# Mutational analysis of a nanobody against a CoA-binding domain-containing protein

The target was a bacterial CoA-binding domain-containing protein.

Target sequence: MFNNPGPAAIKALLQRTRSIAVVGLSPHPKRPSHSVARHMQQFGYRVVPVRPMMEEVLGEKAYTSLTELPFPVDIVNVFRAAEHLPQLVEECIRIACPAIWIQQGIVNEEAAQRASQAGLIVVMDRCIYRDYLELMV

Starting nanobody, numbered sequentially along the chain: QVQLQESGGGLVQAGGSLRLSCAASGNISSIVRTGWYRQAPGKEREFVAGIYVGITNYADSVKGRFTISRDNAKNTVYLQMNSLKPEDTAVYYCAARLAYEIGAYWGQGTQVTVSS

The predicted pose of the binder on its target:
Amino acid sequence: MFNNPGPAAIKALLQRTRSIAVVGLSPHPKRPSHSVARHMQQFGYRVVPVRPMMEEVLGEKAYTSLTELPFPVDIVNVFRAAEHLPQLVEECIRIACPAIWIQQGIVNEEAAQRASQAGLIVVMDRCIYRDYLELMV
Amino acid sequence: QVQLQESGGGLVQAGGSLRLSCAASGNISSIVRTGWYRQAPGKEREFVAGIYVGITNYADSVKGRFTISRDNAKNTVYLQMNSLKPEDTAVYYCAARLAYEIGAYWGQGTQVTVSS
């Protein structure tokens, strides 16, 4: 059974994070993925868009997949439907990403368990922007 | 450039305990995550325990029996292994992830053998 880390652990994660890969980052300003990513960027995080068919989002070069990133990232923040999570978890394991953050409303317990058992810190069904406001401000 | 050295492995009877050590040297200020992995003969390497920014996590097969900890003064991460079972027999590897490099650094491994 998967359980999220407690508030102190989530705060520690956000304090140590420098870079966030945002999977499913929409170029459309009113989409939740865009709004959340923009706010995290304003808080000082390096936002790395991951989505196909785009060159740039929020002033940052976009990459087609996690396995194409030429540098490590500290959190993979996911805005994709739950059926994509098993593949994304395997990609996170391959690149040795320390944490995956699955956004509010997206739940796949089996994928979360797989990631946790492979050693990733897993946050699921929470908004990274809202948690930042609650824990860091 | 980080070097990791495991120690503390050996032969122990089922129900016994061992403490593994992972000593880090080199550019250790860049280490952001340290973890223990194990590989039994003919099996894939599997995650055992990790520590990242003070957050610890464990594979289900070892929860309640193994404890990971860090001594910052000695730049050493420990794995306390209690209530050992024959299925814990494996080579145990320490691995470290650095802030600015893709991938992980690995130690050479230490053998743990649990006899029934």

All structures and effects on binding were computed predictions, not measurements.

1. Under the Y52I mutation, predicted interaction with the target was strongly disfavoured. In the starting nanobody, Tyr52 of CDR2 lay against target Leu13, Pro98 and Ile121, whereas the mutant could not be placed reliably. A shorter, branched side chain probably could not cover this hydrophobic patch as the ring had.

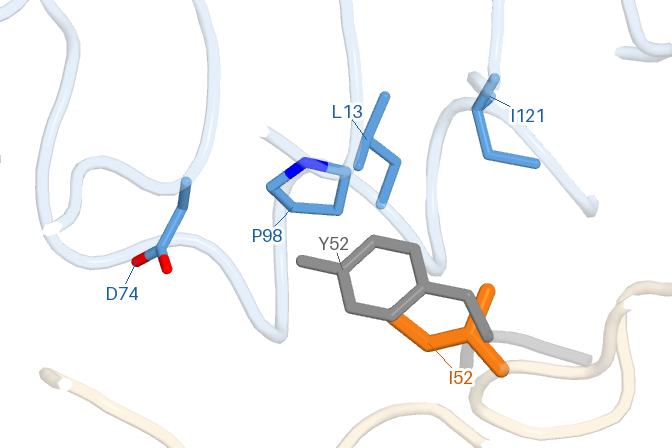
Y52I overlaid on the parent pose, with the old side chain gray, the new one orange and target Leu13, Asp74, Pro98 and Ile121 blue. Here and below, any dashes link polar atoms that lie close in one sampled model; the discussion ignores those that don't recur across predictions.

2. With E101P in place, the binder was predicted to fall far short of the parent sequence. Glu101 in CDR3 had only grazed target Pro72, yet the mutant had no dependable binding mode. So slight a contact does not explain the loss; proline may have restricted the loop's backbone.

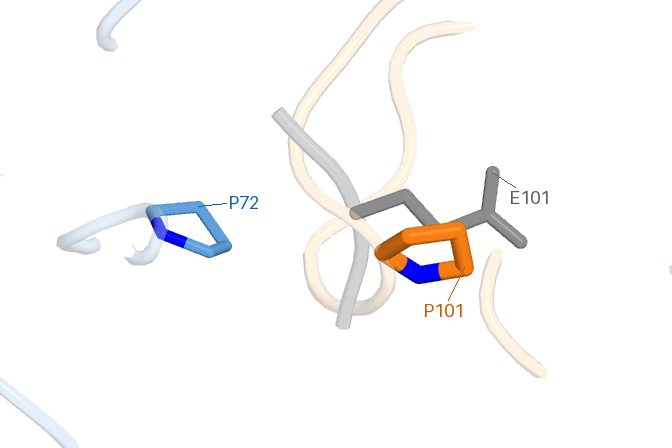
E101P overlaid on the parent pose beside target Pro72.

3. R33K improved predicted binding and was carried forward. Arg33 in CDR1 had rested on target Gly119 and hydrogen-bonded to its backbone. Lysine kept the bond and packed against target Pro98 instead, suggesting that a slimmer cationic side chain fitted this space better.

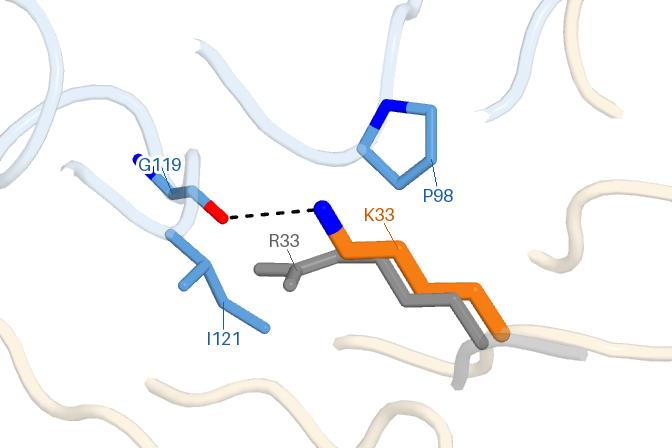
R33K with target Pro98, Gly119 and Ile121.

4. In the Y52F+I102L mutant, modelled interaction was disfavoured. Phe52 retained tyrosine's contacts with target Pro98 and Ile121 and added Leu13, while Leu102 in CDR3 covered target Pro70, Phe71 and Pro72 as isoleucine had. Binder Tyr100 also gained packing and a hydrogen bond with target Arg18. These contacts neither explain the decline nor assign it to one mutation.

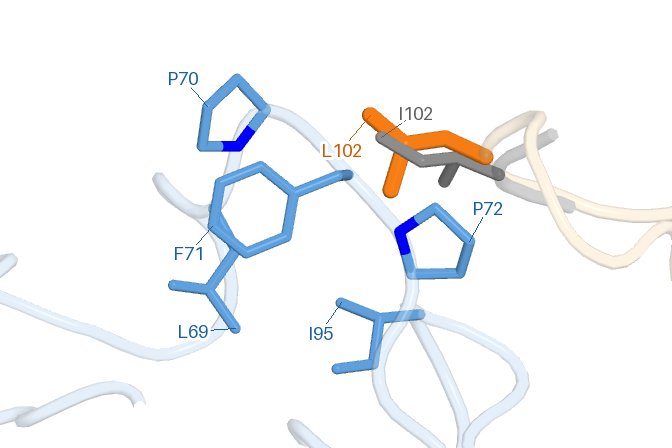
I102L with target Leu69, Pro70, Phe71, Pro72 and Ile95.

5. With A99D in place, the binder was expected to outbind the parent sequence, and the mutation was kept. Ala99 in CDR3 had brushed target Pro72; aspartate also lightly touched target Arg16 and Arg18, whose positive charges may have attracted it. Elsewhere, binder Tyr52 reached Arg16, and target Ile95 gained packing from binder Ile102 and a backbone-to-backbone hydrogen bond with binder Gly103.

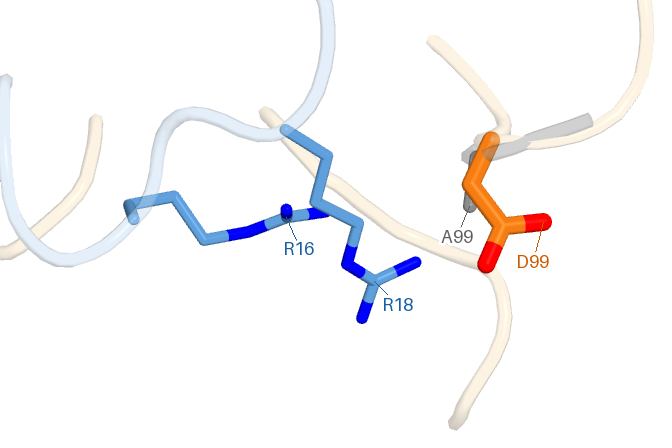
A99D with target Arg16 and Arg18.

6. Y52F alone greatly weakened predicted binding. Tyrosine had contacted target Arg16 and Pro98, whereas phenylalanine met Leu13, Pro98 and Ile121. Binder Asn57 gained a hydrogen bond to the backbone of target Leu120, but binder Ile102 and Gly103 lost their hold on target Ile95. In this background, removing the hydroxyl may have shifted the nanobody at the expense of CDR3.

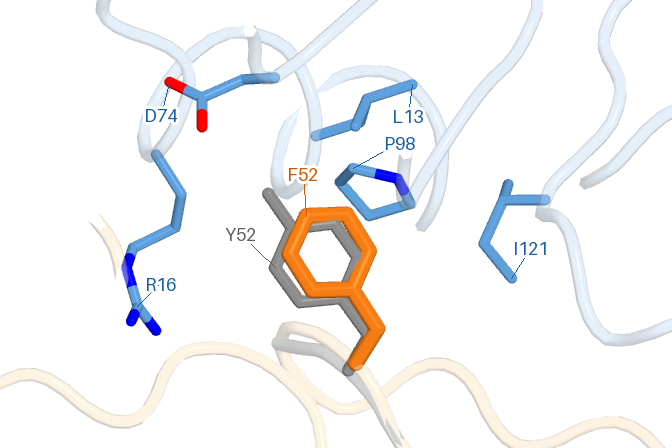
Y52F with target Leu13, Arg16, Asp74, Pro98 and Ile121.

7. Under Y52S, computed interaction was heavily disfavoured. The mutation removed the ring that had rested on target Arg16 and Pro98, and no convincing complex emerged. Small, polar serine presumably left the patch uncovered.

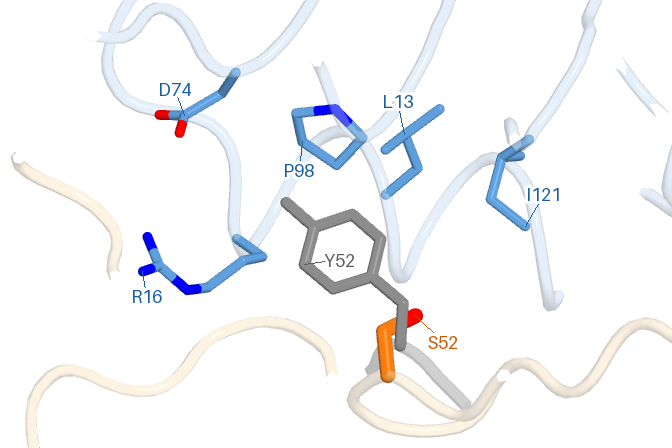
Y52S overlaid on the parent pose near target Leu13, Arg16, Pro98 and Ile121.

8. With D99V in place, the binder was predicted to underperform the parent sequence. Valine stayed at the fringe of target Arg18 and Pro72 but no longer reached Arg16, and the bond between binder Gly103 and target Ile95 disappeared. Aspartate's advantage over both alanine and valine was consistent with a benefit from negative charge.

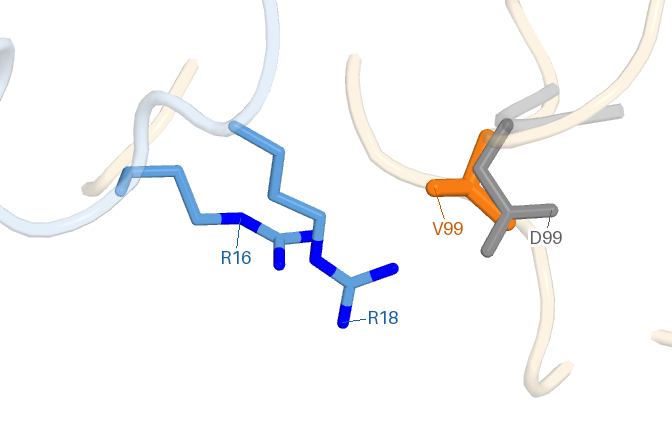
D99V with target Arg16 and Arg18.

9. R97I sharply weakened modelled binding. Arg97 in CDR3 had formed a salt bridge with target Asp74, hydrogen-bonded to the Val73 backbone and leaned on Pro98. Isoleucine can make neither polar interaction, which probably explains why the mutant found no reliable position on the target.

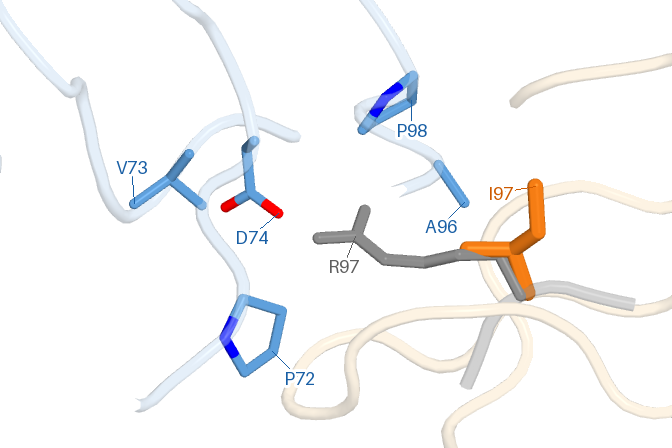
R97I overlaid on the parent pose near target Val73, Asp74 and Pro98.

10. Under V53A, predicted interaction was favoured, and the mutant became the parent sequence. Val53 in CDR2 had touched target Ala12 and Arg16; alanine kept only Arg16. The smaller residue may have let the loop settle, since binder Asn57 gained packing on target Ile121 and a hydrogen bond to the Leu120 backbone. Binder Gly103 lost its bond to target Ile95, so that bond was apparently dispensable here.

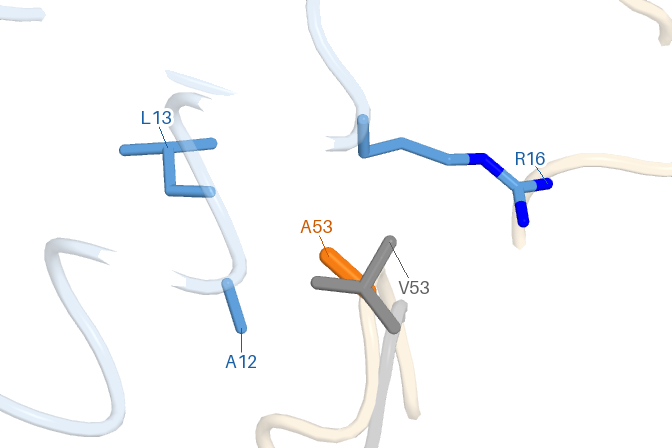
V53A with target Ala12, Leu13 and Arg16.

11. With A104L in place, the binder was expected to perform far below the parent sequence. Ala104 in CDR3 had made no consistent target contact, and the mutant's placement was uncertain. No lost contact accounts for this, although the added bulk may have disturbed the loop in this background.

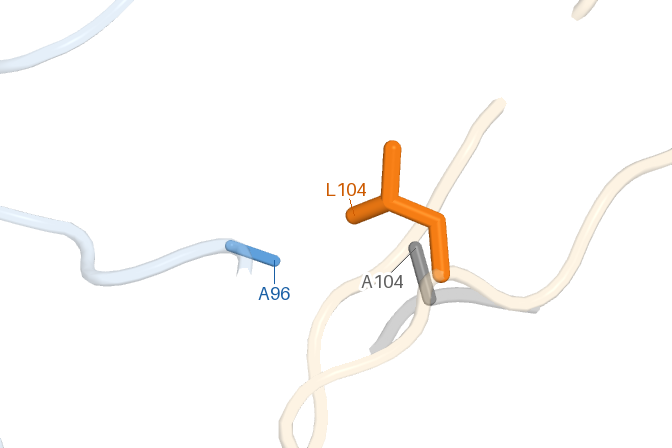
A104L overlaid on the parent pose beside target Ala96.

12. Y52F+A104L improved predicted binding, and both mutations were retained. Phe52 kept target Leu13, Arg16 and Pro98 but relinquished Ile121. Leu104 gained packing on target Ala96, whose backbone lost a hydrogen bond from binder Arg97. Each mutation had been strongly unfavourable alone, although Y52F was tested before V53A was present. Their effects therefore seemed to depend on the surrounding sequence, in a way the contacts do not explain.

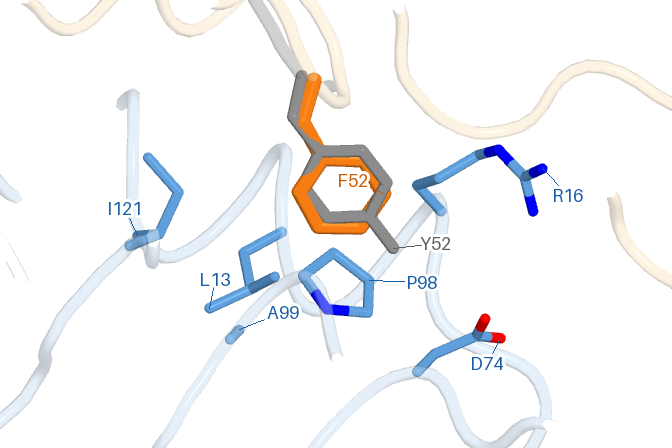
Y52F with target Leu13, Arg16, Pro98 and Ile121.

13. Under L104V, computed interaction was disfavoured. Leucine had packed against target Ala96, which valine only skimmed. The shorter side chain probably lacked the reach to maintain this hydrophobic contact.

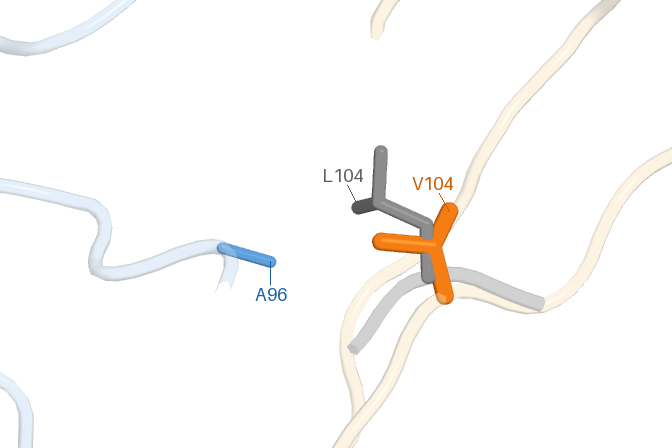
L104V with target Ala96.

14. With V32A+R97Y in place, the binder was predicted to trail the parent sequence. Shortening Val32 in CDR1 removed its contact with target Arg16. Tyr97 preserved the hydrogen bond to the target Val73 backbone and the packing on Ala96 and Pro98, and added Pro72 and Cys97, but forfeited the Asp74 salt bridge. Either loss could have contributed, as neither mutation was tested alone.

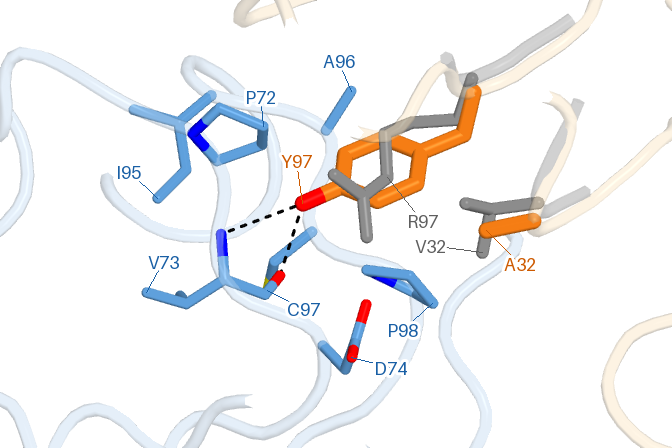
V32A+R97Y with target Pro72, Val73, Asp74, Ala96, Cys97 and Pro98.

15. G103F greatly weakened predicted binding. In the parent sequence, Gly103 of CDR3 again shared a backbone hydrogen bond with target Ile95, whereas the mutant gave no trustworthy complex. There may have been no room for a ring where the backbones approached so closely.

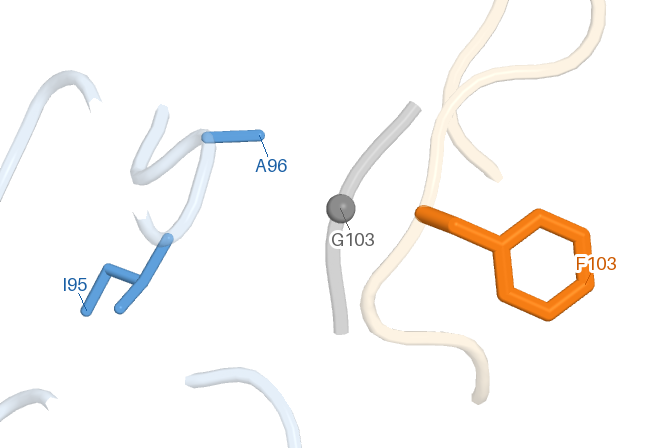
G103F with target Ile95 and Ala96.

16. Under G103I, modelled interaction was strongly disfavoured. Isoleucine lost the bond to target Ile95 and made no lasting contact of its own. Binder Phe47, in the framework, also parted from target Gln117, and binder Phe52 from target Arg16. Together with G103F, this suggested a need for glycine's small size or backbone flexibility.

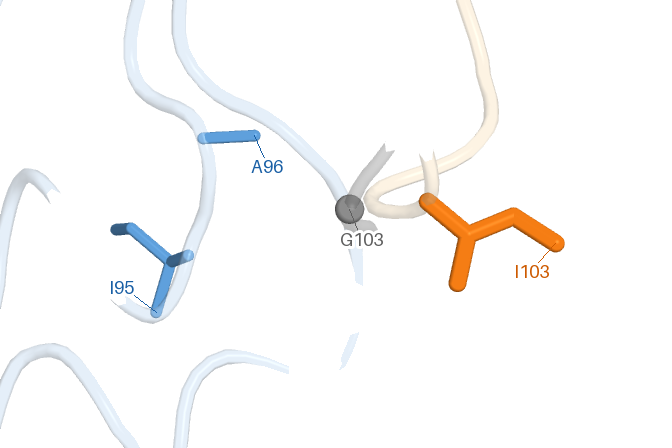
G103I with target Ile95 and Ala96.

17. With F52L in place, the nanobody was expected to bind far less well than the parent sequence. Phenylalanine had covered target Leu13, Arg16 and Pro98, but leucine yielded no well-defined arrangement. As with isoleucine, hydrophobicity apparently could not substitute for a flat aromatic ring.

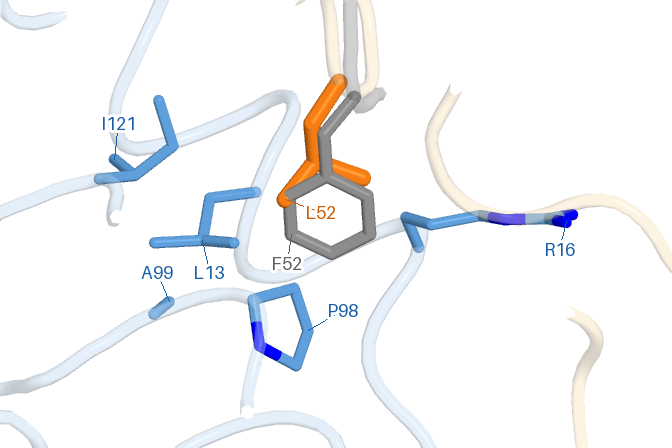
F52L with target Leu13, Arg16, Pro98 and Ile121.

The best design overall carried R33K+Y52F+V53A+A99D+A104L. Its interface was modelled with confidence, and it was predicted to bind far better than the starting nanobody.

Final sequence: QVQLQESGGGLVQAGGSLRLSCAASGNISSIVKTGWYRQAPGKEREFVAGIFAGITNYADSVKGRFTISRDNAKNTVYLQMNSLKPEDTAVYYCAARLDYEIGLYWGQGTQVTVSS

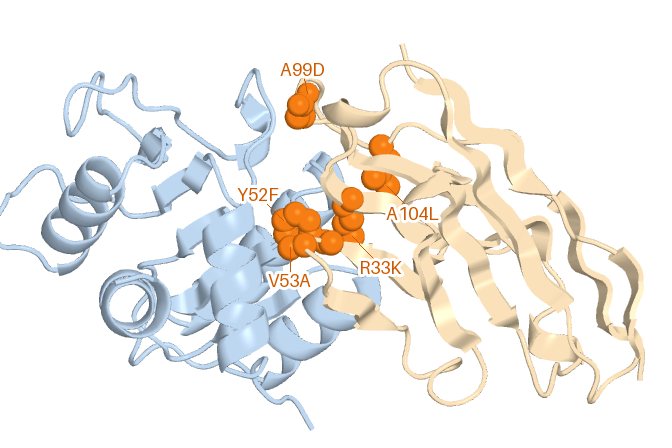
The final complex, with the target pale blue, the binder pale orange and the side chains that differ from the start as orange spheres.

Against this target, the predictions favoured an aromatic ring at binder position 52, over target Leu13, Arg16 and Pro98. They also favoured arginine at binder position 97, engaging target Asp74 and the Val73 backbone, and lysine at 33, reaching the target Gly119 backbone. Around these, the binder did best with a small residue at 53, glycine at 103 beside target Ile95, and aspartate at 99 near target Arg16 and Arg18. Leucine at 104, against target Ala96, was favoured only alongside Phe52.

The rest of the modelled interface was carried by nonpolar binder residues Val32, Phe47, Ile55 and Ile102, and by hydrogen bonds from binder Asn57 to target Gly119 and from binder Asp60 to target Gln113 and Gln117; none of these binder positions was varied alone. The predictions argued against non-aromatic residues at binder position 52, isoleucine at 97, valine at 99 or 104, proline at 101 and bulky side chains at 103.